# Minibinder design against a zinc-ribbon domain-containing protein

The target is a zinc-ribbon domain-containing protein from Eubacteriales.

Target sequence: MDHNVSMLLEKIKVVAEQTRTGAVKAADRAGKKAGEMAQATRLNLQIFDRTTECEVLYKEIGKVIYDIHQGAETDEDVIERKLAQLDVLQGEISELRDELGALKTVCTCARCGRQCSRDDAYCAGCGSPL

Starting binder: DDDERVTVTVEVDGRTVTFEVPDDDDIIEMIAQAAIFLAEYYLESGDVEEFLRKLERFVRFLLQ

In silico complex, binder last:
């Protein structure tokens, strides 16, 4: 971890406080990382970033269409290229959402190392109890 | 239980942002982890304002 990132992480303080009841929860996350929660957060950030890129593309497509309505001549491939970019982003979002959903339903078999469903009684690969 | 809200405050270098979120430990932990991950993205800029702004937008995304 970079020295500057470590210094910034030690300055980050997160406090949760119930304002309606006056009860206080504190979550001090300086310098700490959690396994599955960290991975779920990374996937959500990746989905968020790609969703934001989609919103930009939607606006750009809308502007191109409106400019054509106002009589502008435009390269007909512009909309198709932006739609292709959207297709890629939407596919990535779908894969990330699938991966995020799988975090709640999978475990690793202690015997063979295969990913298994948490709902299964036994590992599908080696038959070990889960 | 479902109606309870918590105020989450994230403080960096004396600067704060505040969110009102469901009383859900997973959401609170995810906000803390997002702050960690976003710090890695914004380290070179040193722009605490942009860091906090992106964190705020991410939290709104989580809650929609």
């Amino acid at each position: 971890m970079d020295h500057n990132v470590s210094m910034l992480l030690e300055k980050i303080k997160v406090v949760a406080e119930q304002t309606r009841t006056g009860a206080v929860k504190a979550a001090d996350r300086a310098g700490k990382k959690a396994g599955e929660m960290a991975q779920a957060t990374r996937l959500n950030l990746q989905i968020f970033d790609r969703t934001t890129e989609c919103e930009v593309l939607y606006k750009e497509i809308g502007k191109v269409i409106y400019d054509i309505h106002q009589g502008a001549e435009t390269d007909e491939d512009v909309i198709e290229r932006k739609l292709a970019q959207l297709d890629v982003l939407q596919g990535e979002i779908s894969e990330l959402r699938d991966e995020l959903g799988a975090l709640k339903t999978v475990c690793t078999c202690a015997r063979c190392g295969r990913q298994c469903s948490r709902d299964d009684a036994y590992c599908a690969g080696c038959g070990s109890p889960l | 239980d479902d109606d309870e809200r918590v105020t989450v405050t994230v403080e960096v270098d004396g600067r704060t942002v505040t969110f009102e979120v469901p009383d859900d430990d997973d959401i609170i932990e995810m906000i803390a982890q997002a702050a960690i991950f976003l710090a890695e993205y914004y380290l070179e800029s040193g722009d605490v304002e942009e860091f906090l702004r992106k964190l705020e937008r991410f939290v709104r995304f989580l809650l929609q």

All structures and outcomes here come from predictions of the interface, not from measurements.

## The binder's helices and their surroundings

Relative to the parent sequence (the best design so far), E20L, I28L, E40Q and L62R together weaken the predicted association. Binder L28 still meets target A16, and R62 still meets target N44, while L20 and Q40 only graze the target. Binder F61 gains target T51, but binder M30 and A32 lose target T41 and V14. No single replacement can be blamed, and the variant is dropped.

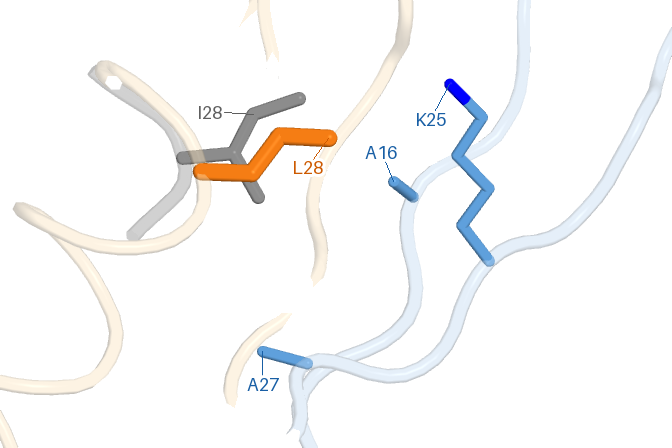
I28L near target A16, K25 and A27, with the old side chain gray, the new one orange and target residues blue. The close-ups each come from a single predicted structure, whose polar contacts are dashed; the text goes by what most predictions agree on, which may be fewer bonds.

Q33V in the binder is expected to raise affinity for the target. The glutamine lies against target A38 and T41, and the valine keeps T41. Although binder L43 loses target V5, a compact nonpolar side chain probably suits this spot better than an amide with no hydrogen-bond partner on the target. V33 is carried forward.

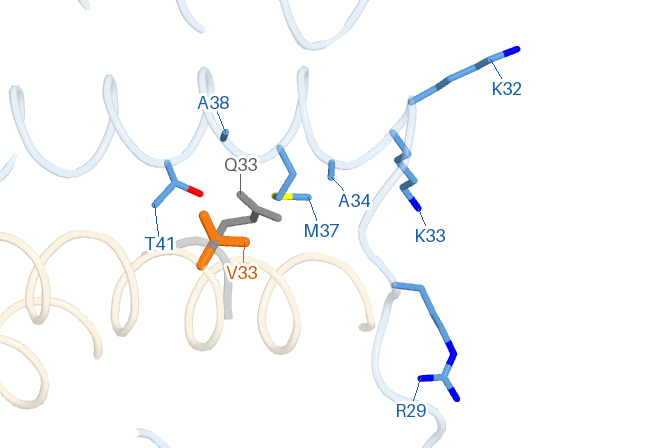
Q33V among target residues including A34, M37, A38 and T41.

In silico, D2P with F51L should raise affinity. Binder position 2 makes no steady contact either way, and L51 gives up the phenylalanine's faint touch on target I12. Binder D13 gains a backbone hydrogen bond to target K11, which may help, though neither replacement obviously accounts for it. Both join the parent sequence.

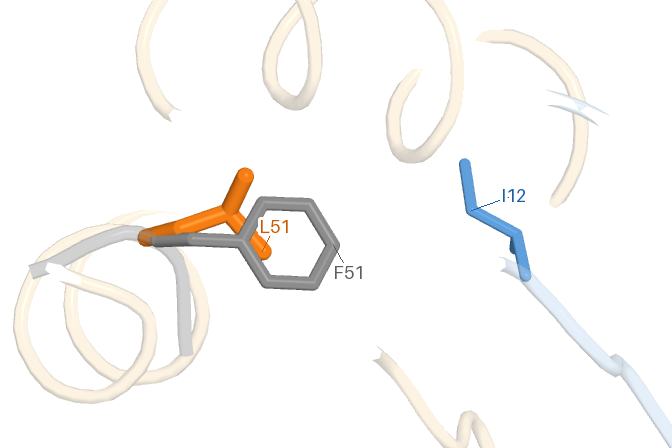
F51L beside target I12.

Relative to the parent sequence, D25Y greatly weakens the predicted association. Binder D25 sits at the start of the first helix, just within reach of target K25 and R29. The tyrosine finds no steady partner, and the binder adopts a different pose. An acid may help orient the binder near these basic residues, though such light contacts hardly explain so large a change. D25 stays.

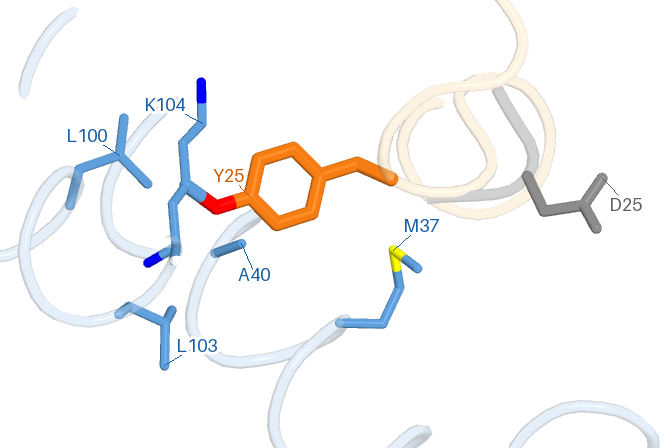
D25Y, with the old binder laid onto the new pose, near target M37, A40, L100, L103 and K104.

V8L with M30Q in the binder is expected to lower affinity. On the binder's first strand, L8 sits more firmly against target V14 and A16 than the valine does. On the first helix, M30 spans target M37, A40, T41 and N44, whereas Q30 keeps M37 and hydrogen-bonds to N44. Binder L38 also loses target L45. The new bond may not repay the lost nonpolar coverage, but neither replacement is tested alone. Neither is kept.

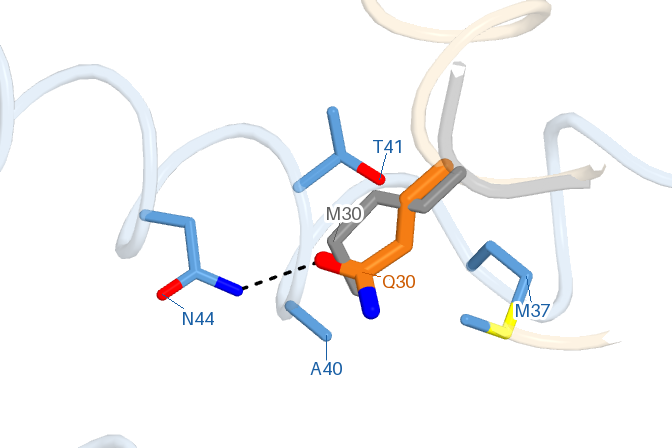
M30Q against target M37, A40, T41 and N44.

In silico, I28Q, E29W, I36E and L43E together should lower affinity. Binder positions 28 and 29 keep target A16 and M37. Binder E36 stays on target L9 and forms a salt bridge with R29, while binder E43 shifts from target L8 to V5 and S6. Binder T7 loses its hydrogen bonds to target T19. Placing acids beside the target's leucines plausibly costs more than the salt bridge returns, and the parent sequence stands.

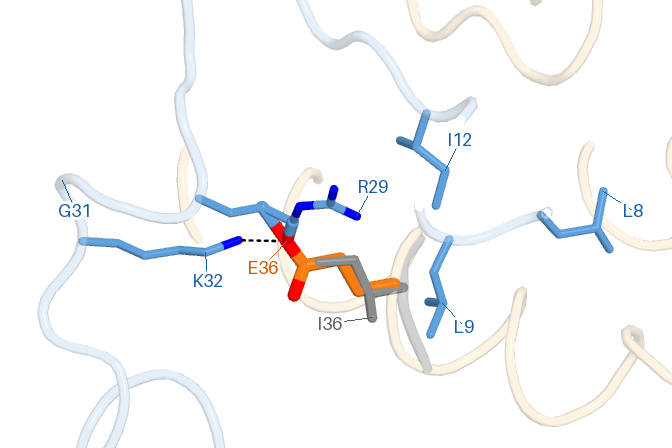
I36E near target L8, L9, I12 and R29.

## Around target L8 and I12

Relative to the parent sequence, F19V, A39G, E44P and L51F together strengthen the predicted association. Binder position 19 remains away from the target. G39 gives up the alanine's contact with target L8, but P44 now reaches that leucine, which the glutamate does not. The restored F51 and binder L43 both engage target I12, while the bond from binder D13 to target K11 disappears.

Better coverage of this hydrophobic patch is a likely explanation, though the credit belongs to the group. Since position 51 changes in opposite directions in favorable variants, neither residue is established as better there. All four replacements are carried forward.

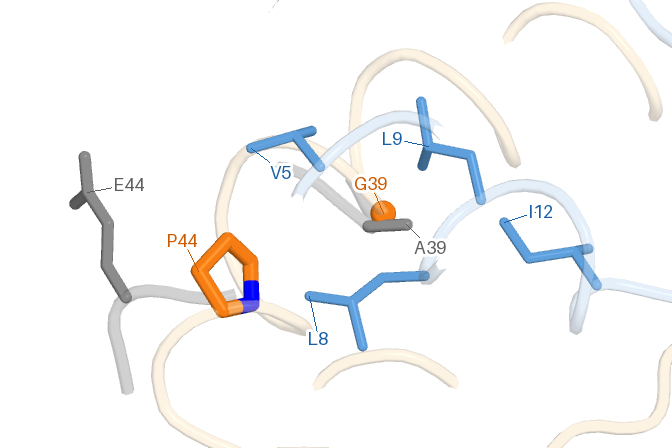
A39G and E44P near target V5, L8, L9 and I12.

## The target's helical face and strand edge

A34M with F61A in the binder is expected to lower affinity sharply. The model cannot place this variant on the target with confidence. In the parent sequence, binder A34 lies just short of target T41 and L45, and binder F61 covers target I47 and F48. Methionine may crowd the former site while alanine uncovers the latter, and either could be responsible. Both are discarded.

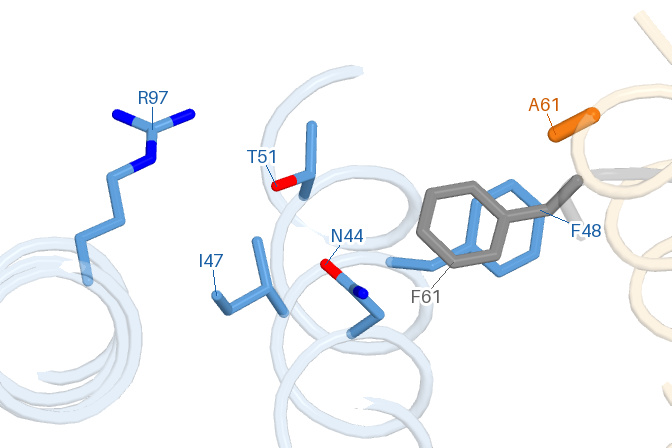
F61A near target N44, I47, F48 and T51.

In silico, E11W should not appreciably alter affinity. Binder position 11 hydrogen-bonds to target K13 through the backbone with either residue, and the tryptophan adds side-chain contact with that lysine. The strand pairing seems to matter more here than the side chain. E11 stays.

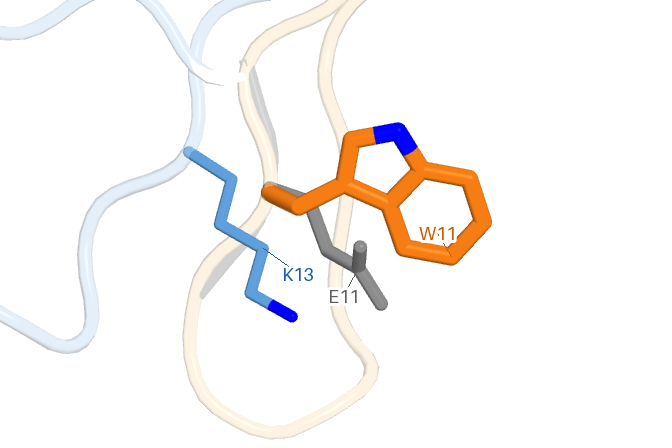
E11W beside target K13.

Relative to the parent sequence, E29I leaves the predicted association about the same. Binder E29 rests against target M37 and forms a salt bridge with R29. The isoleucine trades that bridge for contacts with target K33 and A34, while binder D25 gains a bridge to target K25. These exchanges and other small shifts appear to balance, so E29 remains.

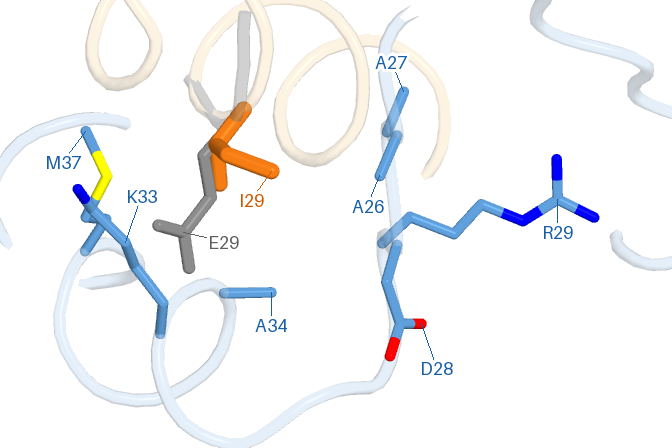
E29I among target R29, K33, A34 and M37.

## The center of the first helix and the flanking strand

V8W, D13Q, D23W and F37L in the binder are expected to lower affinity substantially. W8 only brushes target V15, Q13 has no steady partner, and W23 forfeits the salt bridge to target K25. Binder F37 reaches target K33, A38, T41, R42 and L45, but leucine retains only R42 and L45. Binder residues 5 to 7 also lose hydrogen bonds to target T19. With both strand and helix disturbed, the cause cannot be isolated, and the variant is set aside.

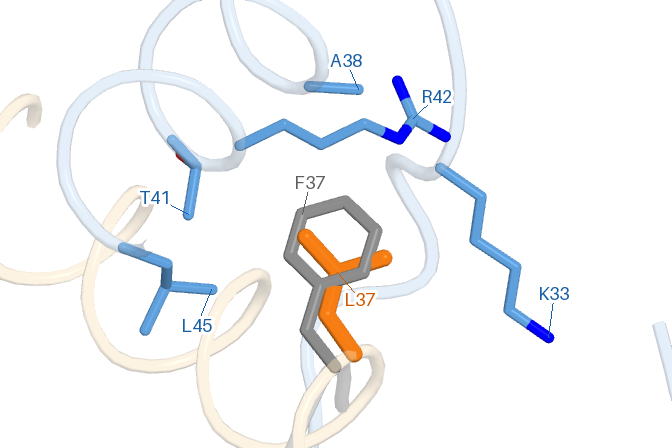
F37L against target K33, A38, T41, R42 and L45.

In silico, D23A, V33N, F37L and P44S together should lower affinity by a wide margin. Binder A23 cannot bridge to target K25. Binder N33 keeps target T41 but loses G31 and A38, binder L37 loses target K33 and A38, and binder S44 only skims target V5 and L8. Hydrogen bonds to target T19 are again lost. Smaller or more polar side chains probably thin the interface in several places at once, and none is adopted.

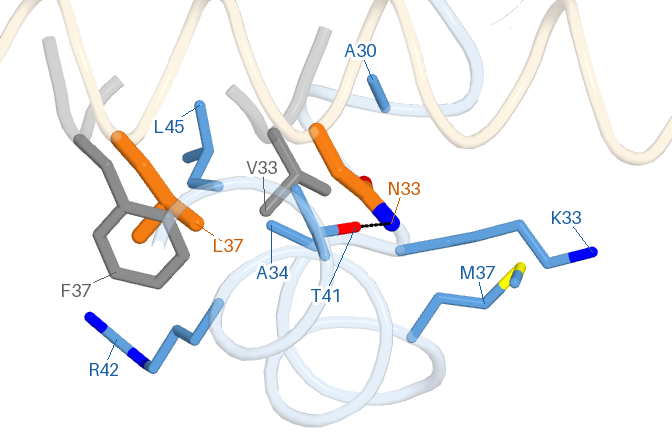
F37L and V33N near target K33, M37, T41, R42 and L45.

Relative to the parent sequence, E4F, A32S, F37Q and G39D greatly weaken the predicted association. Binder F4 still touches target R20 but without a salt bridge, and binder S32 remains peripheral. Binder Q37 hydrogen-bonds to the backbone of target A38 and R42, while D39 brings a charge against target I12. Bonds from binder V6 and T7 to target T19 disappear. The new polar contacts seem a poor substitute for the aromatic ring, although the other replacements may contribute. The parent sequence is retained.

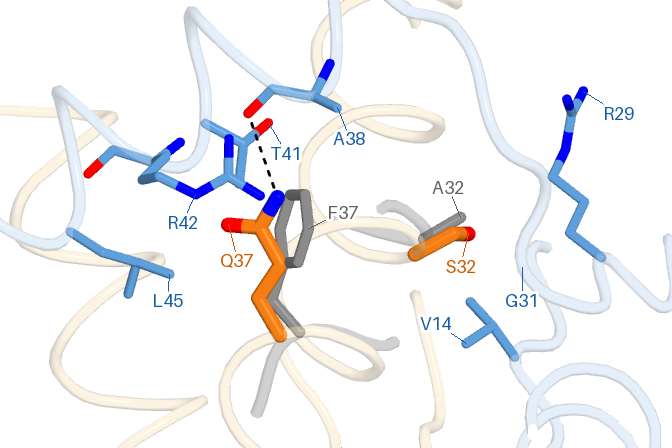
F37Q and A32S near target V14, R29, A38, T41, R42 and L45.

A34E in the binder is expected to lower affinity sharply. The alanine makes only light contact with target T41 and L45, whereas the glutamate presses against L45. Binder M30 and V33 lose target A40 and G31, suggesting that the helix is nudged aside. Burying a charge is likely costly, and the earlier variant containing A34M is consistent with a shortage of room as well. A34 stays.

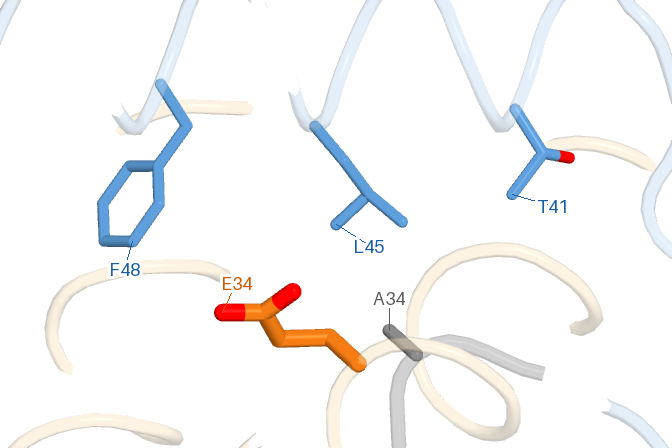
A34E beside target T41, L45 and F48.

## The polar rim and the interface margins

In silico, D25E with E29D should make little difference to affinity. Binder E25 has no steady contact, and binder D29 keeps target M37 but loses the salt bridge to R29. As with E29I, that bridge appears dispensable. Position 25 tolerates another acid far better than tyrosine, so its charge may count for more than a specific contact. Neither replacement is carried forward.

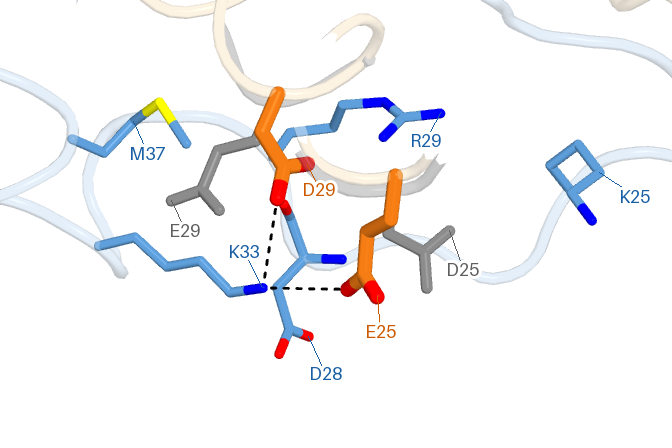
E29D and D25E near target K25, R29, K33 and M37.

Relative to the parent sequence, V10F, E11Q, I28V and F61M greatly weaken the predicted association. Binder F10 and Q11 preserve the contacts with target V14 and K13. The shorter binder V28 no longer reaches target A16 or R29, and binder M61 holds target F48 but loses I47. Binder V33 also slips off target G31 and A38. Reduced packing at several sites is a plausible cause, and the variant is dropped.

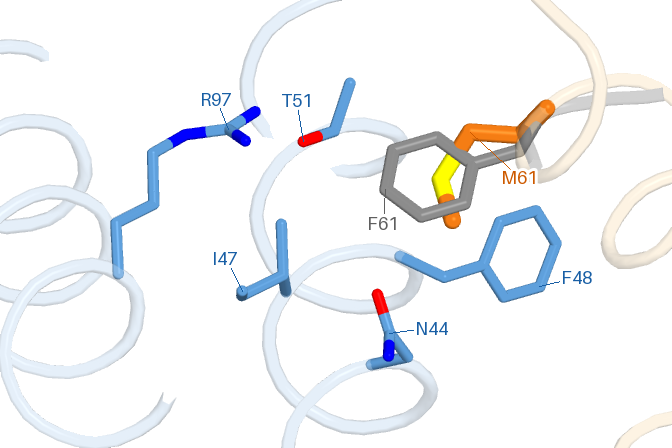
F61M near target N44, I47, F48 and T51.

## The interface as a whole

The best design carries D2P, F19V, Q33V, A39G and E44P, with F51 back as it began. Its interface is confidently modelled, and it is predicted to bind far better than the starting binder.

Final binder: DPDERVTVTVEVDGRTVTVEVPDDDDIIEMIAVAAIFLGEYYLPSGDVEEFLRKLERFVRFLLQ

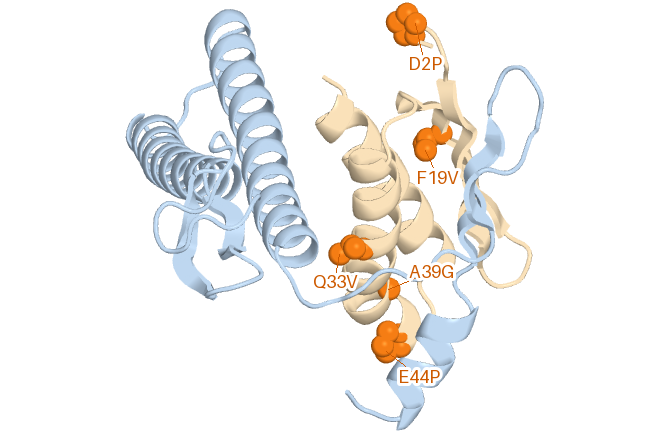
The final complex, with the target pale blue, the binder pale orange and side chains that differ from the start as orange spheres.

The predictions favor a binder strand, residues 5 to 11, paired through its backbone with target K13 to T19. Along the first helix, they favor compact, nonpolar V33 against target T41 and small A34 beside target L45, both supported by single replacements. Grouped replacements give less certain support for I28 at target A16, M30 and aromatic F37 along target M37 to L45, and aromatic F61 over target I47 and F48. Binder G39, L43, P44 and F51 form a favorable combination around target L8 and I12.

At the rim, the models favor an acid at binder position 25, and perhaps at 4 and 23, facing target R20, K25 and R29. Binder positions 11 and 29 are more permissive. The changes to avoid are bulk or charge at binder position 34, tyrosine at 25 and, more tentatively, acids against the target's hydrophobic patch or polar replacements that give up broad packing for a hydrogen bond or salt bridge.